The target is a bacterial ABC transporter ATP-binding protein, possibly only one domain of it, and the binder is a nanobody.

Target sequence: MRQRAALIRTLVLKPELLLLDEPFSALDYQTRLNTANDIGNIIKKEHKTAILVTHDISEAVSLGSQVVVLTRRPATVKRVIPVQFPSGLTPLERRNTPEFKTYFNLIWKELTEHA

Starting nanobody, numbered sequentially from its first residue: DVQLVESGGGLVQAGGSLRVSCAASGRTSRTRAMGWFRQAPGKEREFVAAIFLDVDFTYYADSVKGRFTISRDSAKNTVYLQMNSLKPEDTAVYYCAAVPYGRLPLYGAAEDFAYWGQGTQVTVSS

Co-folded model of the target and the binder:
Amino acid sequence: MRQRAALIRTLVLKPELLLLDEPFSALDYQTRLNTANDIGNIIKKEHKTAILVTHDISEAVSLGSQVVVLTRRPATVKRVIPVQFPSGLTPLERRNTPEFKTYFNLIWKELTEHA
Amino acid sequence: DVQLVESGGGLVQAGGSLRVSCAASGRTSRTRAMGWFRQAPGKEREFVAAIFLDVDFTYYADSVKGRFTISRDSAKNTVYLQMNSLKPEDTAVYYCAAVPYGRLPLYGAAEDFAYWGQGTQVTVSS
Repeated sequence: MRQRAALIRTLVLKPELLLLDEPFSALDYQTRLNTANDIGNIIKKEHKTAILVTHDISEAVSLGSQVVVLTRRPATVKRVIPVQFPSGLTPLERRNTPEFKTYFNLIWKELTEHA
Repeated sequence: DVQLVESGGGLVQAGGSLRVSCAASGRTSRTRAMGWFRQAPGKEREFVAAIFLDVDFTYYADSVKGRFTISRDSAKNTVYLQMNSLKPEDTAVYYCAAVPYGRLPLYGAAEDFAYWGQGTQVTVSS
């Protein structure tokens, strides 16, 4: 609840860009799902630009409009993957689509395959 | 935090099948993936298979692809390893292991798995 309340206050101040650095790392799984869903919907409703830094592939696919995969060392852009779902689904609804696992697999391969 | 208990090991003839199970308890809500490692006598522990619990995405060591299948029952917090077409070289102690949130087990590296079970012996006779 603290992170949800903090994001809502930030959006009311109308920043041009949001940076969310591992925003859900301290949350239990179910709380993580619900909070990510709420924050994703708020960002979309407010038409804000956000950068999410995460190591969680599922968060990146559920929340993102594009995913930037970085090389391990030195960290450079390896690939930019556009993420599209058929009906403007909420982050939680994205998790229940066949496209979700497809994007997960694509990002997994980019993270695990040698350049 | 998370306790892992393996079961289902035993003696089986080459070409046979066996299913091992891993029951998880405790703070299972903070686990992103579970998997299996094995250690044969005189060898280092090696990765076998893993599953991401939120998407049911699976990945395997090359030595077991096509023969082993990892799966789960989310209602029971249990992960299974179905081992088919078993060979004598599959003889090992099989360990269940779990990855907490905050880690990404990209290459089956043992250091990414924070919680370990006690192991269950699988013996494949010729």

Structures and outcomes alike are computed, not measured: each reported effect rests on how favorably a structure prediction model rates the interface, and whether any of these designs really binds is unknown.

The first mutant carries P to L at position 105, in the CDR3 loop of the nanobody. It is predicted to weaken binding severely, so the starting design remains the current lead. In that lead, P105 makes only slight contact with the target's W108, and the model finds no confident placement for the mutant, so there are no new contacts to compare. Since so little touches the target here, the proline may matter more for the shape it gives the loop: its ring restricts the backbone, and leucine does not.

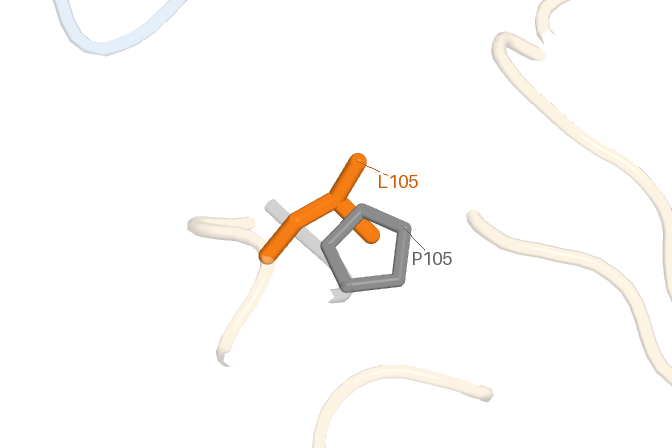
Close-up of P to L at position 105, with the old side chain in gray and the new one in orange; no target residue (these would be blue) is close enough to be drawn. Only one of the repeated predictions is pictured each time, with dashes for its possible hydrogen bonds; a bond that most other predictions lack is treated as absent in the text.

The next mutant changes R to F at position 30, in CDR1. It ranks higher than the starting design and becomes the current lead. The binder's R30 lies against the target's D28; F30 keeps that contact and adds the target's L27. Nearby, the binder's R32 gains an H-bond to the target's H55. A plausible reason is that a nonpolar aromatic ring suits leucine better than a charged side chain does, although arginine was not badly matched to an aspartate.

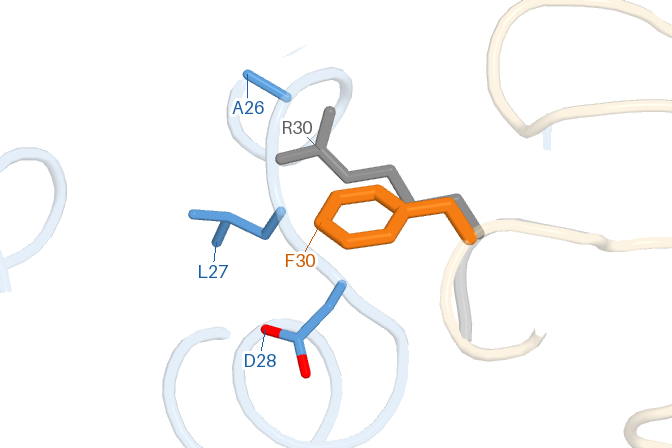
Close-up of R to F at position 30, with the target's A26, L27 and D28.

At position 106, in CDR3, L is replaced by R. The model rates this mutant about level with the current lead, which is kept. L106 rests against the target's W108, L111 and T112, whereas R106 touches only T112. The surroundings shift in both directions. The binder's Y101 gains an H-bond and packing with the target's D56, and the backbone of the binder's D54 gains an H-bond to the target's Y29. Against that, the backbone pairing of S29 with Y29 disappears, as do two salt bridges, from the binder's R32 to the target's D56 and from the binder's D54 to the target's R95. These gains and losses may roughly cancel.

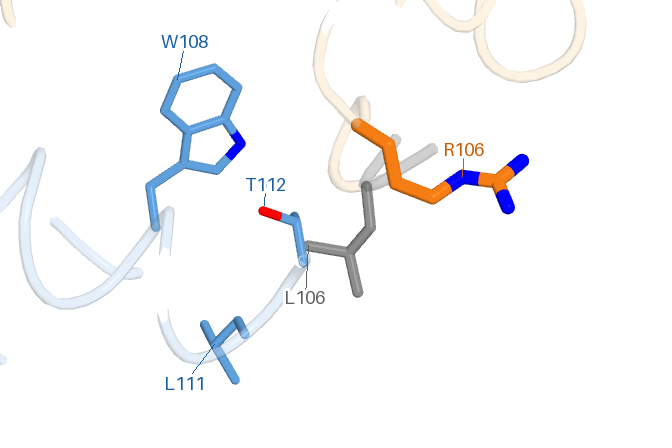
Close-up of L to R at position 106, with the target's W108, L111 and T112.

Position 59, in CDR2, changes from Y to V. This mutant is far less likely to bind, by the model, and the current lead stands. Y59 packs against the target's W108, one aromatic residue against another. No confident pose emerges for V59, so what replaces that contact cannot be read. Valine is smaller and has no ring, which probably leaves the tryptophan poorly covered.

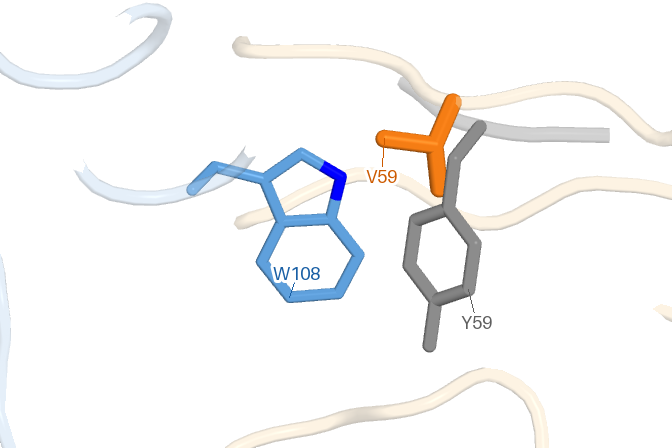
Close-up of Y to V at position 59, with the target's W108.

In CDR3 again, R becomes T at position 103. The edit leaves predicted binding about where it was, and the lead does not change. R103 makes only a marginal contact with the target's H55, and T103 does the same. The one other recorded difference is that L106 no longer packs against the target's T112. A side chain that contributes so little can probably be exchanged at little cost, even when the exchange removes a positive charge.

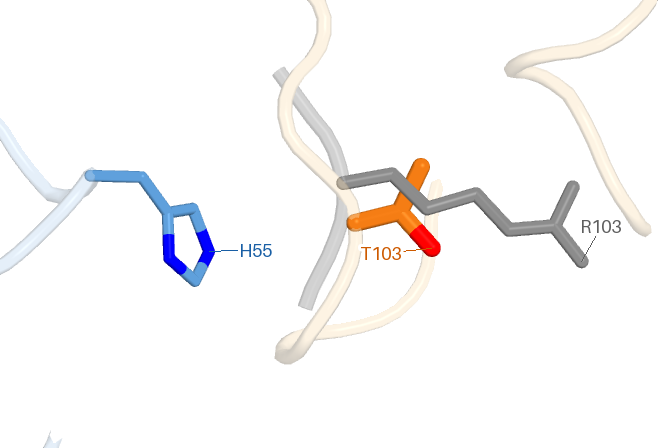
Close-up of R to T at position 103, with the target's H55.

One residue along, L gives way to N at position 104. This mutant is predicted to strengthen binding, and it becomes the current lead, now carrying F30 and N104. The contacts do not explain the gain. L104 lightly touches the target's H55 and L111; N104 lightly touches H55 alone, and the H-bond from the backbone of G102 to H55 is lost. Asparagine is polar where leucine is not, which may suit a spot with so little nonpolar contact, but that is only a guess.

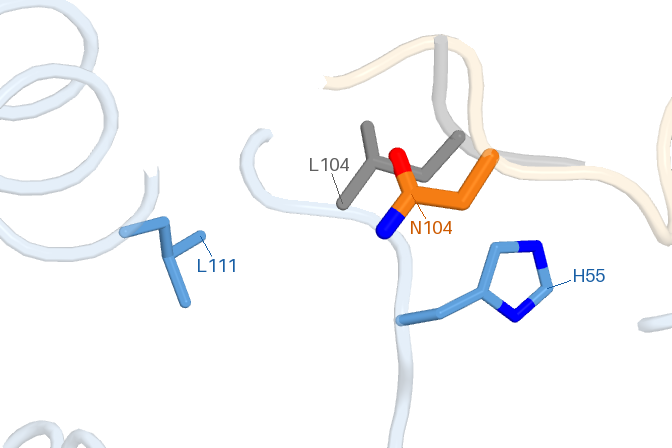
Close-up of L to N at position 104, with the target's H55 and L111.

The following edit is D to G at position 54, in CDR2. The mutant ranks far lower than the current lead and is set aside. The binder's D54 does several jobs at once: it forms a salt bridge with the target's R95, an H-bond to S58 and packing against Y29, while sitting close to the target's D56, a like charge that should count against it. The model does not place the glycine mutant with confidence. Glycine has no side chain with which to do any of these jobs, and the loss of the negative charge facing R95 is a likely part of the cost.

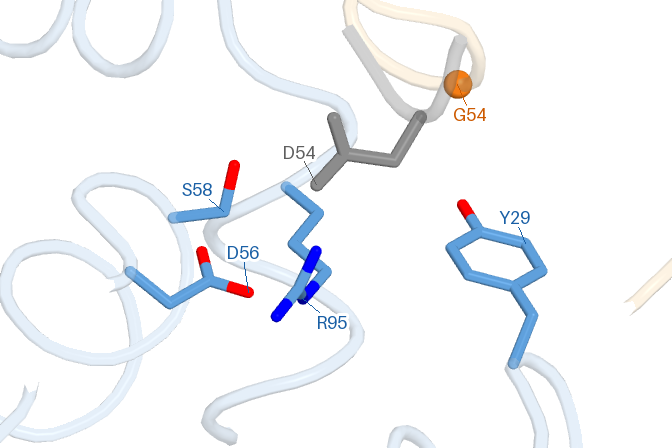
Close-up of D to G at position 54, with the target's Y29, D56, S58 and R95.

Y is exchanged for T at position 101, in CDR3. Binding is predicted to weaken plainly, though not drastically, and the lead is retained. Y101 packs against the target's Y29 and R32. T101 reaches only slight contacts with S25, L27 and R32. The binder's R32 now also lies near the target's R32, placing two positive charges together, while N104 gains packing on H55. The simplest reading is that threonine is too small to replace the broad aromatic surface of tyrosine.

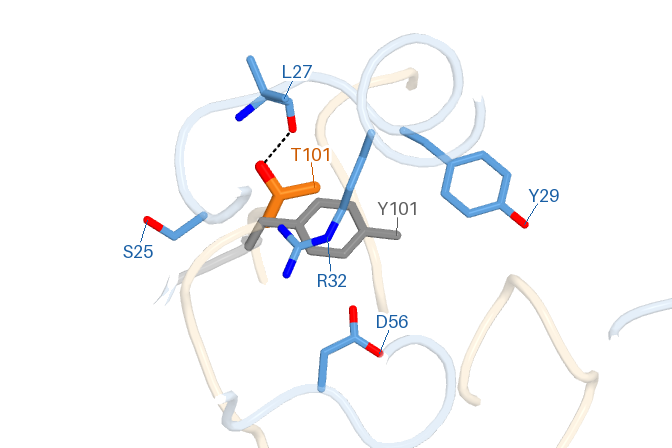
Close-up of Y to T at position 101, with the target's S25, L27, Y29, R32 and D56.

Three edits come together in the next mutant: Y to P at position 59, G to D at position 102 and L to K at position 106. It is predicted to bind far more weakly than the current lead, which is unchanged. Before the edits, Y59 packs on the target's W108, G102 lightly touches H55, and L106 packs on L111 and T112; afterward no confident pose is available. The trial cannot assign blame. Still, V at position 59 was enough for a similar fall, while a positive charge at 106, as arginine, was tolerated, so the loss of the tyrosine is a reasonable suspect.

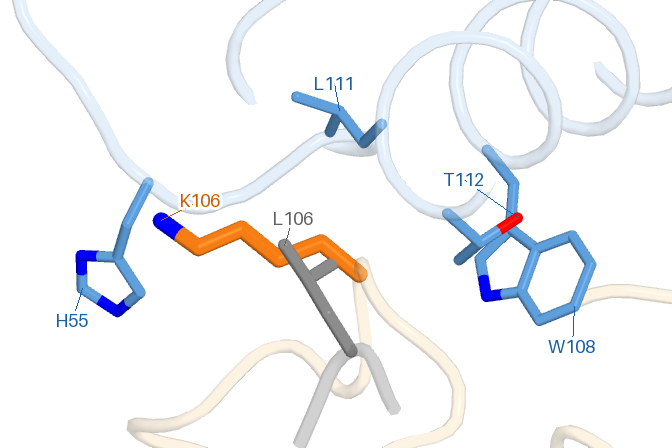
Close-up of L to K at position 106, one of the three edits, with the target's H55, W108, L111 and T112.

At position 107, also in CDR3, Y becomes Q. There is no clear change in predicted binding, and the lead stays in place. The side chain of Y107 makes an H-bond to the backbone of the target's L111 and packs on T112. Q107 only grazes both residues. On paper this is a loss, yet the ranking hardly registers it, which suggests that these contacts at the end of the target chain contribute little.

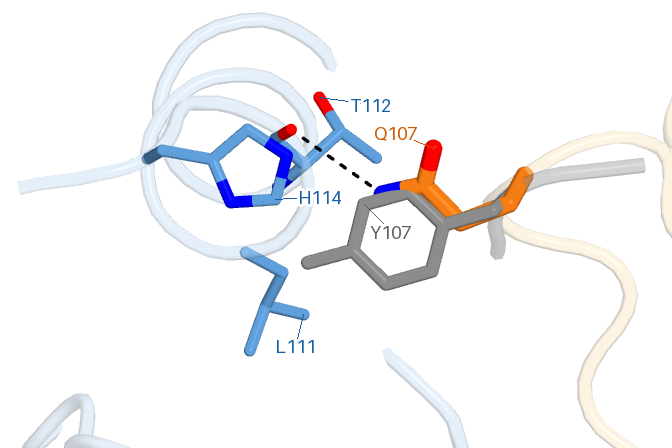
Close-up of Y to Q at position 107, with the target's L111, T112 and H114.

Back in CDR1, R is changed to F at position 32. The mutant ranks lower than the current lead by a plain margin and is not carried forward. The binder's R32 has an H-bond to the target's H55 and lies against the target's D56. F32 still packs on both, but without the H-bond. The backbone of G102 gains an H-bond to H55, while the backbone of the binder's D56 loses its own to K101. A positive charge beside an aspartate is favorable, and phenylalanine cannot supply one, which probably accounts for part of the drop.

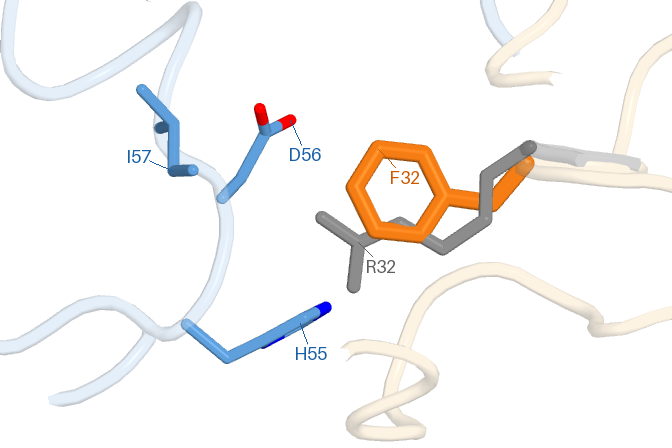
Close-up of R to F at position 32, with the target's H55, D56 and I57.

Another mutant combines F to I at position 30, V to L at position 55 and Y to Q at position 107. It is much less likely to bind, by the model, so the lead persists. F30 packs on the target's L27 and D28, V55 on F100 and F104, and Y107 on T112 with its H-bond to the backbone of L111. The mutant has no confident pose to set beside these. Q107 alone made little difference, so suspicion falls on I30, L55 or the combination, and this trial cannot say which.

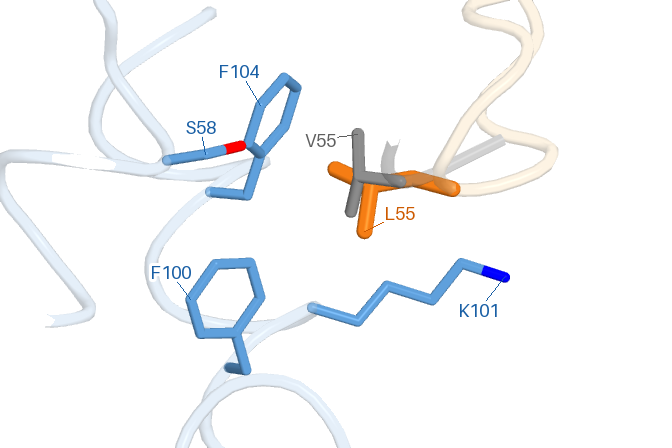
Close-up of V to L at position 55, one of the three edits, with the target's S58, F100, K101 and F104.

Position 57, in CDR2, goes from F to W. The larger ring is predicted to weaken binding clearly, and the current lead holds. F57 packs on the target's K101, F104, N105 and W108. W57 keeps F104 and W108 but loses the other two, and the backbone H-bond from the binder's D56 to K101 goes as well. Both side chains are aromatic, so size is the likelier problem: the bulkier tryptophan may not fit here without disturbing its neighbors.

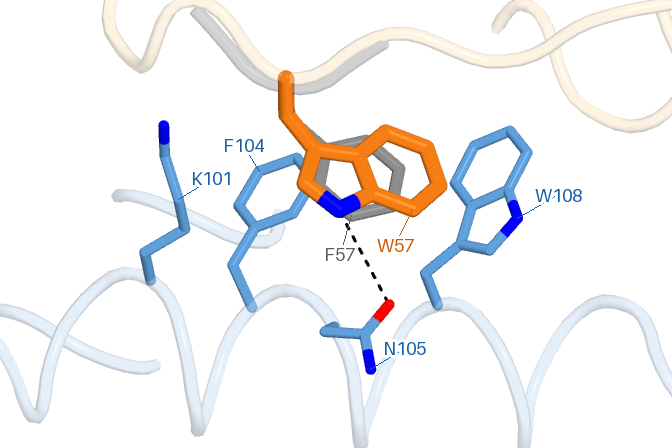
Close-up of F to W at position 57, with the target's K101, F104, N105 and W108.

Now V to L at position 55 is tried alone. It is predicted to weaken binding severely, and the lead is untouched. V55 sits against the target's F100 and F104, and no confident placement is found for L55. The edit by itself is therefore enough to account for the fall of the earlier triple mutant, though I30 is not cleared. Leucine is just as nonpolar as valine but slightly larger, so the space beside the two phenylalanines is probably tight.

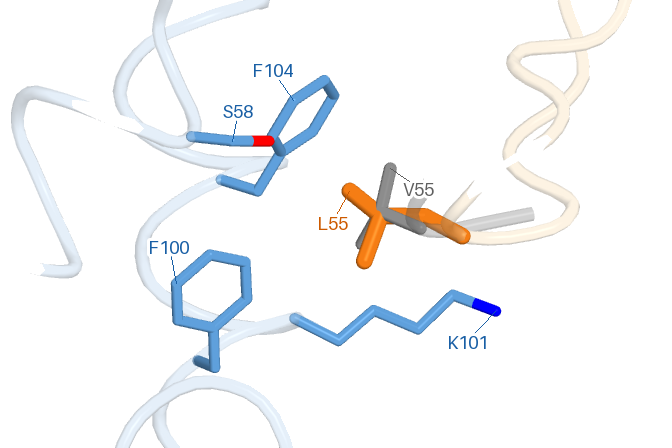
Close-up of V to L at position 55, made alone, with the target's S58, F100, K101 and F104.

The next mutant alters three CDR2 positions: D to F at 54, F to V at 57 and Y to L at 59. It ranks far below the current lead, which remains. The edits replace the residue that pairs with the target's R95 and two aromatic rings that pack on W108, and the model offers no confident pose. Single edits at 54 and at 59 had each caused a large loss, so either change could be sufficient here. The effect of V57 cannot be separated out.

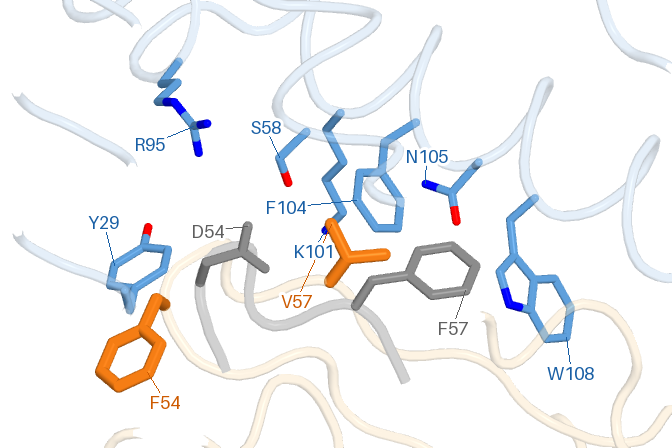
Close-up of D to F at position 54 and F to V at position 57, with the target's Y29, S58, R95, K101, F104, N105 and W108.

Three edits are made together once more: S to G at position 29 and R to K at position 32, both in CDR1, and G to L at position 102, in CDR3. The mutant is predicted to bind more strongly and becomes the current lead. G29 keeps the backbone pairing with the target's Y29 and adds a backbone H-bond to the target's R32. K32 keeps the H-bond to H55 and forms a salt bridge with the target's D56. L102 packs on S25, where G102 had only touched H55. F30 also reaches A26, and Y101 reaches S25 and D56. Lysine preserves the positive charge that phenylalanine lacked at 32, but no variant isolates any of the three edits, so the gain belongs to the set.

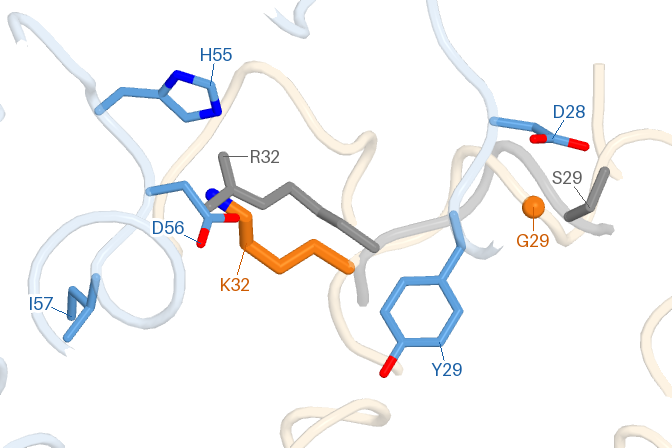
Close-up of S to G at position 29 and R to K at position 32, with the target's D28, Y29, H55, D56 and I57.

The last mutant has F to L at position 52, in CDR2. It is far less likely to bind, by the model, and the current lead is kept. L52 packs on the same two target residues as F52, F104 and W108, and L106 even gains packing on W108. Elsewhere, F30 loses A26, F57 loses N105, and the backbone of the binder's D56 loses its H-bond to K101. The listed contacts do not fully explain so large a drop; the missing aromatic ring between F104 and W108 is a likely contributor.

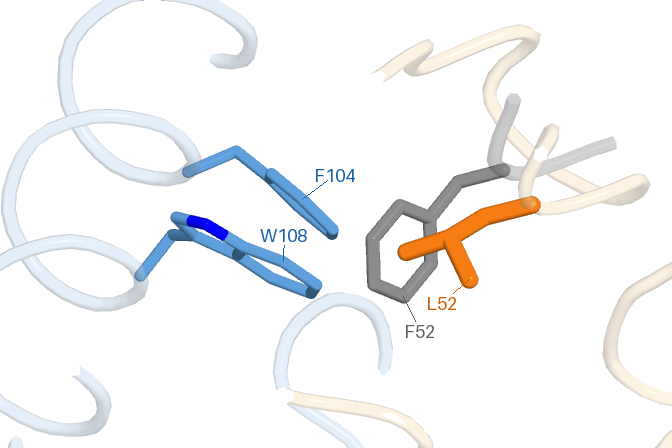
Close-up of F to L at position 52, with the target's F104 and W108.

The best design overall is therefore the lead that carries G29, F30, K32, L102 and N104, and it ranks far higher than the starting design.

Final nanobody: DVQLVESGGGLVQAGGSLRVSCAASGRTGFTKAMGWFRQAPGKEREFVAAIFLDVDFTYYADSVKGRFTISRDSAKNTVYLQMNSLKPEDTAVYYCAAVPYLRNPLYGAAEDFAYWGQGTQVTVSS

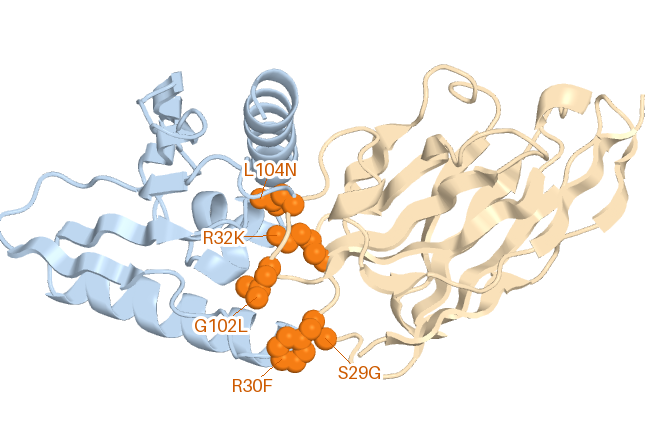
The whole final complex, with the target in pale blue, the binder in pale orange, and the side chains that differ from the start as orange spheres.

What this target wants, as far as the predictions show, is an aromatic and tightly fitted CDR2. F52, F57 and Y59 cover the target's F104 and W108. Leucine at 52 and valine at 59 are each predicted to be very costly, and tryptophan at 57 is also worse, so the rings should stay and 57 should not grow. V55, against F100 and F104, should not be enlarged to leucine. D54 should keep its negative charge for the target's R95; glycine there is predicted to fail badly.

In CDR1, the predictions favor phenylalanine over arginine at 30, beside L27 and D28, and a positive charge at 32, near H55 and the target's D56. Lysine at 32 arrived with G29 and L102, so whether it beats arginine is unknown. In CDR3, a tyrosine at 101 is preferred to threonine, and P105 is best left alone. Asparagine is favored over leucine at 104, and in the final model its side chain makes an H-bond to the backbone of H55. Positions 103, 106 and 107 look more forgiving, since the single edits R103T, L106R and Y107Q changed little, which makes them reasonable places to vary the sequence for other purposes.